The target is a TIGR03067 domain-containing protein.

Target sequence: MMKTILKYSILLTLTTLLTLTTQAADLDRLAGKWVVEKTNDDGQKLKQIIEITGDKFKFWIQTPEGQTMIYATGEAKTEKAGDLRILKLTDIKAGESENNIADIYDDRTIVYRTGYRTLTLATNFESYRDEEPSLDVYKKQN

Starting binder: SDEEAARRLRERLESLSPEQQAELLKIFRAFLRMREYPGGVSDSEALAVFASSGDEPTPETVEVFVAFYLRSPQLRERLERVLRRLEQ

Predicted structure:
Amino acid sequence: MMKTILKYSILLTLTTLLTLTTQAADLDRLAGKWVVEKTNDDGQKLKQIIEITGDKFKFWIQTPEGQTMIYATGEAKTEKAGDLRILKLTDIKAGESENNIADIYDDRTIVYRTGYRTLTLATNFESYRDEEPSLDVYKKQN
Amino acid sequence: SDEEAARRLRERLESLSPEQQAELLKIFRAFLRMREYPGGVSDSEALAVFASSGDEPTPETVEVFVAFYLRSPQLRERLERVLRRLEQ
């Protein structure tokens, strides 16, 4: 009886450690600053940046002059959904600058794929989303 | 009906304290900015209304909020989460 309880405790501990190690390795692959350039509806060229550090993310959009148009931060986690790799962004705060952000009460579930210095993100595919689905290929910045 | 839902929503917004109204505007501004990515012209127009509003609601900001609340069940549910958090 005591040996059985100990076996379950050890198994649970090992499973937890394995899960944390796998998530840390996936987040390490995502670590860094990723940039894509996009053109808005007004024809303005914008840099769209996601930076992943540990289990945190930063996201911002810059004008060519370097002015920040939006800034967001929060937590980053990885999961698997069948054959898909999922990046979950949670506890998102967003606003017009790093010093002027608020909780937006919205999480993001993103399908991702990595390649040689590329990060492909597919967003807004959830059935409850009314935003337009998008596919963006970011390139690693250093 | 949409007319009744809009009327109830306007009454609910009016019942918020000035501090709650300011916080709602801040949250909704951030929400709209995040939806603009990857850019939609219609959301950019809504942001322009909110850029001029400051911390006090205007008739224009209320009507934008109502329009988004009625746009889809998904938007309504998201905005309901915001309102419930502010009201507690």

All structures and outcomes here are computed, so "stronger" and "weaker" refer to predictions, not measured affinities.

The first candidate changes binder Ala30 to Ile and Phe31 to Arg in helix 2, Ser72 to Thr in a loop, and Leu75 to Phe in helix 5. The modelled interaction gets much weaker. Ala30 originally rests against target Ala94, and Leu75 against target Asp130, but the mutant cannot be placed reliably. Crowding at position 30 or a new charge beside target Ile104 could be responsible. The starting design remains the current lead.

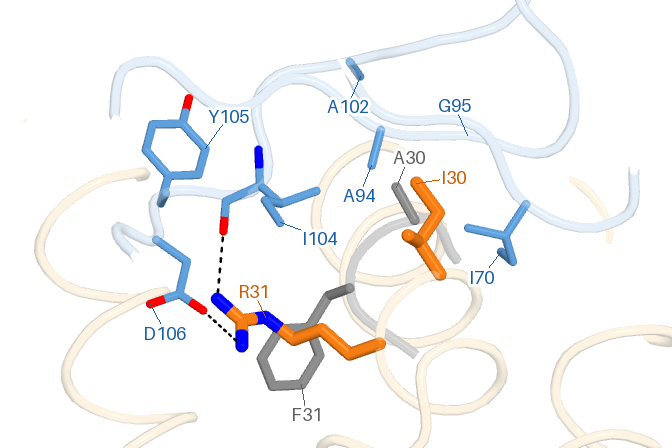
Ala30 to Ile and Phe31 to Arg, with old side chains gray, new ones orange, and target residues, including Ala94 and Ile104, blue. Here and below, any dashes link polar atoms that lie close in one sampled model; the discussion ignores those that don't recur across predictions.

Lys26 to Trp and Tyr37 to Ile in helix 2, with Gln74 to Ile and Arg85 to Ser in helix 5, weaken the modelled interaction. In the current lead, Lys26 hydrogen-bonds to the backbone of target Ile101, and the other three each meet a target aromatic ring. No dependable pose emerges, so the loss cannot be traced to any one contact.

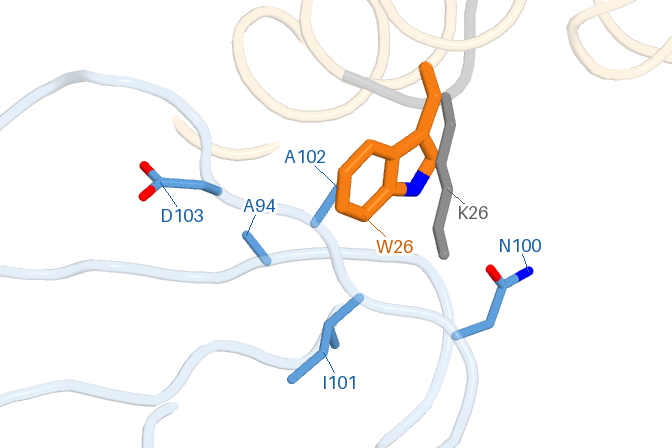
Lys26 to Trp, laid onto the earlier pose, near target Asn100, Ile101 and Ala102.

With Ile27 to Met and Met34 to Phe, both in helix 2, the modelled interaction is essentially unchanged. Met27 keeps the contact with target Tyr105, and Phe34 reaches further, adding target Phe59, Ile92, Ile104 and Arg108. However, binder Lys26 loses its hydrogen bond and Ala30 its packing, which may cancel the gain. Neither mutation is kept.

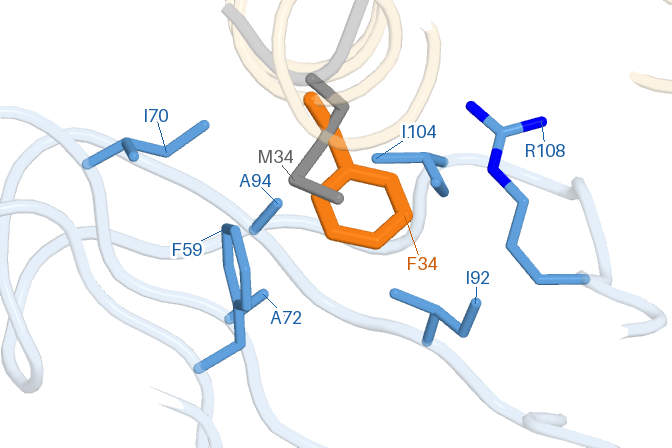
Met34 to Phe among target Phe59, Ile70, Ile92 and Ile104.

Changing Arg33 to Glu in helix 2 and Arg78 to Lys in helix 5 makes the modelled interaction far weaker, with no convincing binding mode. The original arginines form salt bridges, Arg33 with target Glu96 and Arg78 with target Asp106 and Glu131. Setting one acid against another is a plausible cause, though lysine's shorter reach may also matter.

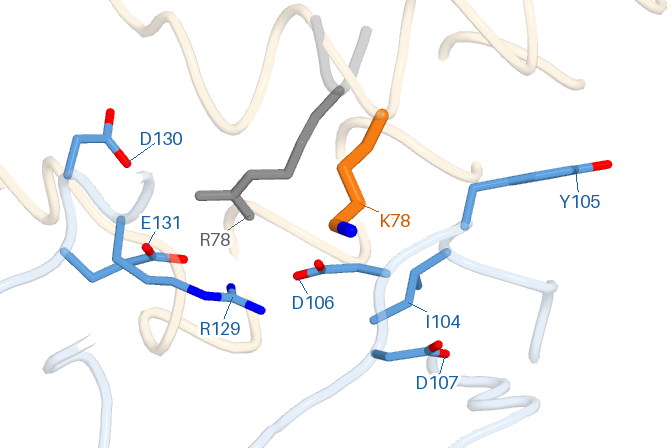
Arg78 to Lys, laid onto the earlier pose, near target Asp106 and Glu131.

Phe31 to Trp with Ser72 to Asp gives a weaker modelled interaction. The original residues only graze target Ile104 and Asp130, respectively, and the mutant's placement is uncertain. The indole may be too bulky, or the new carboxylate may repel target Asp130.

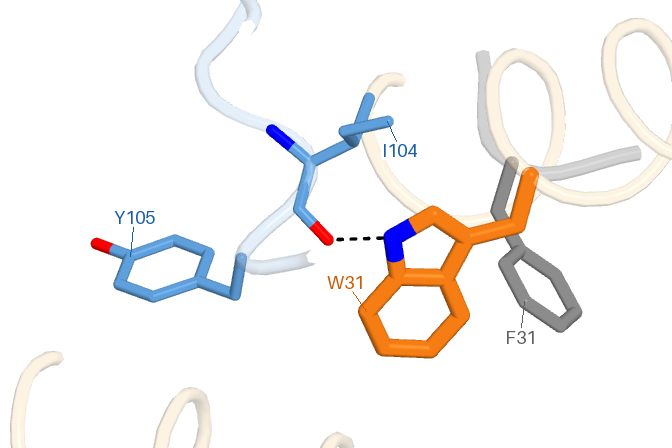
Phe31 to Trp beside target Ile104 and Tyr105.

The next candidate combines Ala30 to Phe, Phe31 to Tyr, Met34 to Gln and Pro38 to Ala in helix 2. The modelled interaction gets stronger, making this the current lead. Where alanine met only target Ala94, Phe30 also covers target Ile70, Gly95 and Ile104, a nonpolar patch suited to a broad ring. Tyr31, with its added hydroxyl, hydrogen-bonds to target Asp130. Gln34 leaves the nonpolar patch and joins Ala38 against target Glu131. Elsewhere, binder Arg81 gains a salt bridge to target Asp106, while binder Lys26 loses its bond to target Ile101. No mutation can be credited separately.

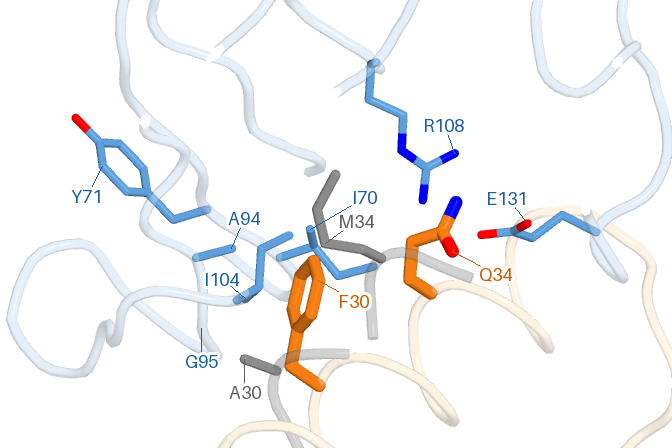
Ala30 to Phe and Met34 to Gln, with target Ile70, Ala94, Ile104 and Glu131.

Phe30 to Val, together with Arg78 to Val, Arg81 to Trp and Arg85 to Met in helix 5, sharply weakens the modelled interaction. The mutations remove the ring covering the nonpolar patch and both arginines paired with target Asp106. Either loss could matter, but there is no reliable complex to inspect.

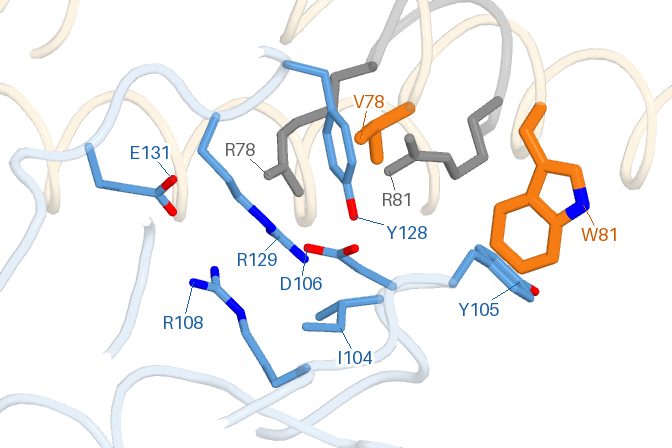
Arg81 to Trp and Arg78 to Val, laid onto the earlier pose, near target Tyr105 and Asp106.

After Lys26 to His and Pro73 to Arg, the latter at the start of helix 5, the modelled interaction is much weaker. In the current lead, Lys26 hydrogen-bonds to target Asn100 and Pro73 has no stable partner. The candidate finds no clear pose, and the contacts do not explain so large a drop.

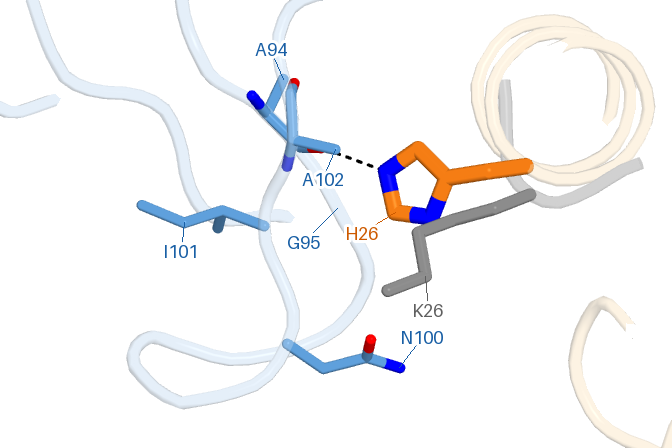
Lys26 to His near target Ala94, Asn100 and Ala102.

Lys26 to His, Ile27 to Val, Arg78 to Met and Val82 to Ala together strengthen the modelled interaction, and all are carried forward. His26 hydrogen-bonds to the backbone of target Ala94, so histidine is acceptable in this setting. Val27 stays against target Ile104 and Tyr105, and Ala82 in helix 5 settles against that tyrosine. Met78 exchanges a salt bridge for packing against target Ile104 and Asp106. It also removes a positive charge near target Arg108 and Arg129, which may relieve repulsion. Binder Arg33 gains a salt bridge to target Glu96, and binder Ser72 a hydrogen bond to target Asp130.

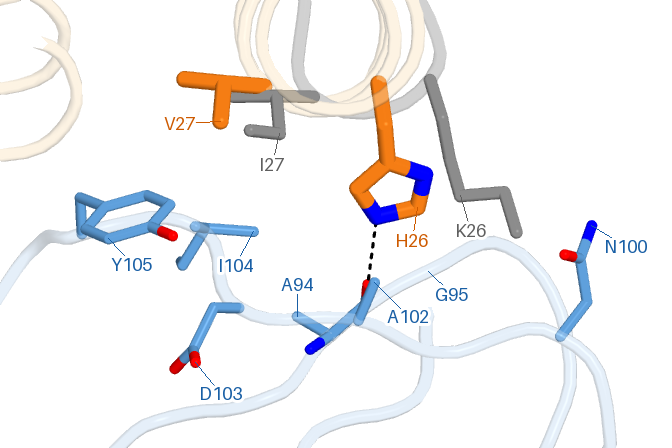
Lys26 to His and Ile27 to Val, with target Ala94, Ala102, Ile104 and Tyr105.

His26 to Tyr with Tyr37 to Gln leaves the modelled interaction far weaker and the pose unresolved. The candidate replaces the imidazole bonded to target Ala94 and the ring lying against target Ile70. Like the earlier one carrying Trp26, it both enlarges position 26 and removes Tyr37, so the two effects cannot be separated.

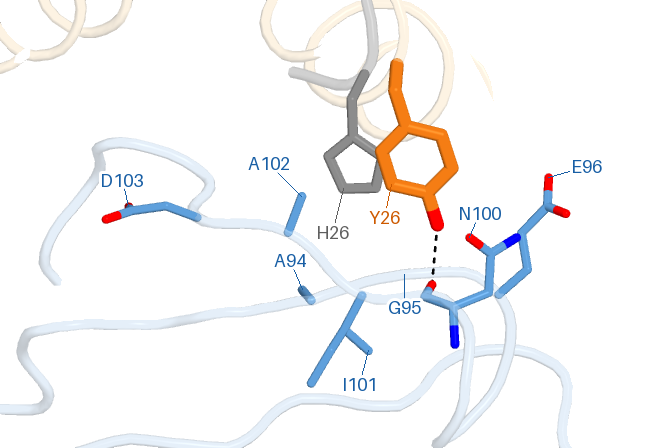
His26 to Tyr near target Ala94, Gly95 and Ala102.

With Pro73 to Arg and Glu77 to Arg in helix 5, the modelled interaction gets stronger, and the current lead takes both. Each position retains its contact with target Tyr128. Arg73 adds hydrogen bonds to target Ser127, while Arg77 hydrogen-bonds to target Tyr128 and forms salt bridges with target Asp106 and Asp107. Replacing an acid with a base beside two aspartates probably helps.

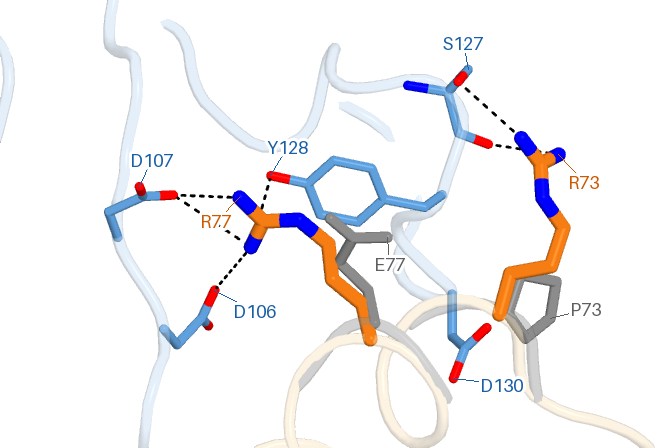
Pro73 to Arg and Glu77 to Arg, with target Asp106, Asp107, Ser127 and Tyr128.

Gln34 to Arg, Gln74 to Met, Arg81 to Leu and Arg85 to Pro produce a much weaker modelled interaction. Arg34 finds salt bridges to target Asp106 and Glu131, but trades a hydrogen bond to target Arg108 for a like-charge approach to that residue and target Arg129. Met74 loses the bond to the backbone of target Asp130. Leu81 still touches target Tyr105 but can neither bond to its backbone nor pair with target Asp107. Pro85 loses contact with the same tyrosine and may distort helix 5.

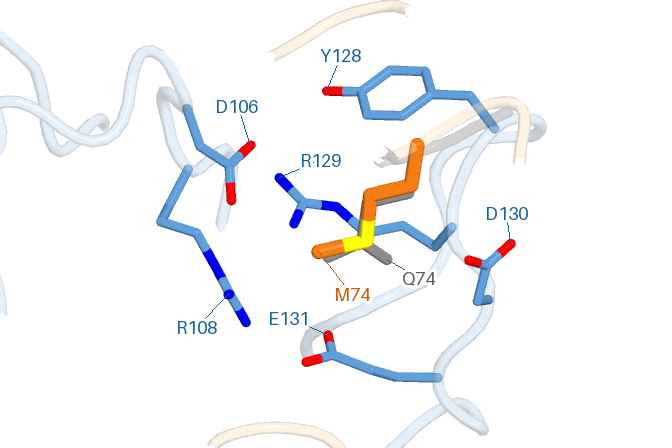
Gln74 to Met beside target Tyr128, Arg129, Asp130 and Glu131.

Gly40 to His and Val41 to Asn, in the loop after helix 2, leave the modelled interaction about level. His40 gains a hydrogen bond to target Glu131 and Asn41 brushes target Asp42, while binder Arg73 loses a bond to target Ser127. The exchange appears to bring no net benefit and is not kept.

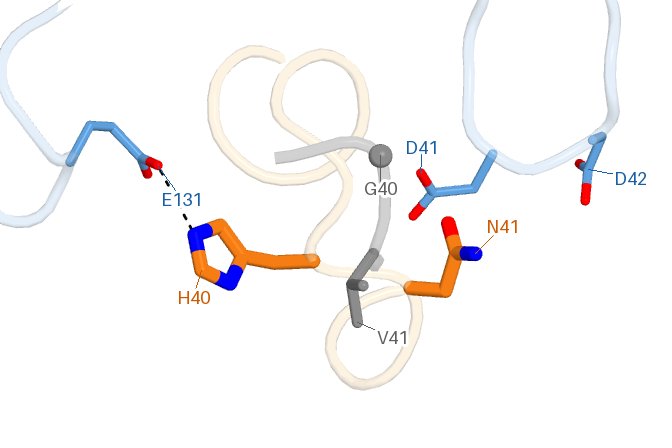
Gly40 to His and Val41 to Asn near target Asp41, Asp42 and Glu131, with the old binder laid onto the new pose.

Phe50 to Leu in helix 3 and Leu79 to Ile in helix 5 make the modelled interaction stronger and enter the current lead. Neither position holds a target contact before or after. Binder Arg33 gains packing against target Glu96, so an indirect effect through the binder's own fold is possible.

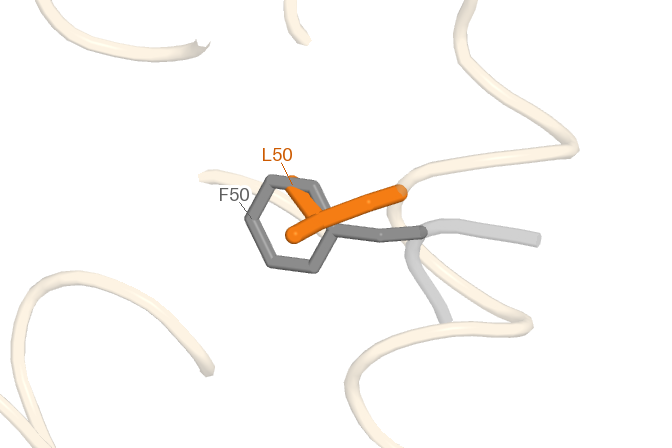
Phe50 to Leu, with no target residue close enough to be drawn.

Another candidate changes Gly39 to Ser in helix 2, Pro57 to Leu in a loop, and Leu75 to Phe and Leu86 to Phe in helix 5. The modelled interaction strengthens, and all are retained. The contacts do not show why: Ser39 only brushes target Asp41, position 86 still grazes target Tyr105, and the other two have no lasting target partner.

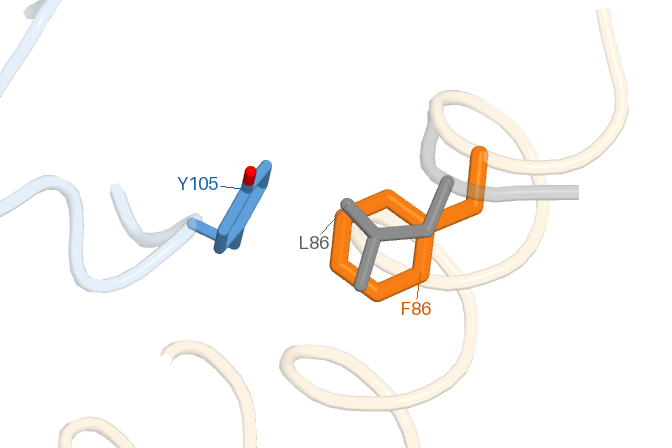
Leu86 to Phe near target Tyr105.

With Ser72 to Asn, Gln74 to Arg, Arg77 to Glu and Arg81 to Glu, the modelled interaction gets weaker. Positions 72 and 74 lose their hydrogen bonds to target Asp130. The glutamates keep touching the target's tyrosines but forfeit the salt bridges to target Asp106 and Asp107. Arg74 pairs with target Asp106 and Glu131, though it also sits near target Arg108 and Arg129, and apparently cannot compensate.

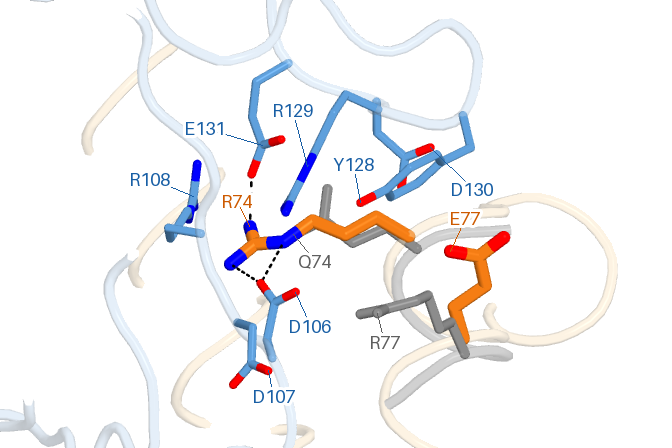
Gln74 to Arg and Arg77 to Glu, with target Asp106, Asp107, Tyr128 and Glu131.

The best design is therefore the candidate that adds Ser39, Leu57, Phe75 and Phe86. Its interface is confidently predicted, and its modelled interaction is far stronger than the starting binder's.

Final binder: SDEEAARRLRERLESLSPEQQAELLHVFRFYLRQREYASGVSDSEALAVLASSGDELTPETVEVFVAFYLRSRQFRRMIERALRRFEQ

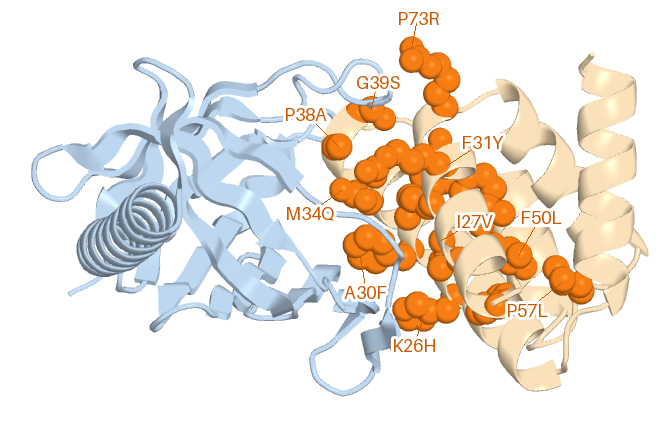
The final complex, with the target pale blue, the binder pale orange, and side chains that differ from the start as orange spheres.

The predictions favor an interface carried by helices 2 and 5. Helix 2 needs nonpolar coverage, with Phe30 over target Ile70, Ala94 and Ile104, flanked by binder Val27 and Tyr37. Polar side chains surround it: binder His26 meets the target backbone, Tyr31 meets target Asp130, and Arg33 meets target Glu96.

Along helix 5, the predictions favor arginines at 77 and 81 facing target Asp106 and Asp107, with an uncharged methionine at 78. Binder Ser72, Arg73 and Gln74 supply hydrogen bonds to the target loop from Ser127 to Asp130, and binder Ala82 and Arg85 lie against target Tyr105.

Because mutations always come in groups, the cautions are tentative. The predictions disfavor binders with acids at 33, 72, 77 or 81, large aromatics at 26, beta-branched residues at 30, or replacements for Tyr37, Gln74 or Arg85. Arginines at 34 and 74 also look risky, since their salt bridges bring them close to target Arg108 and Arg129.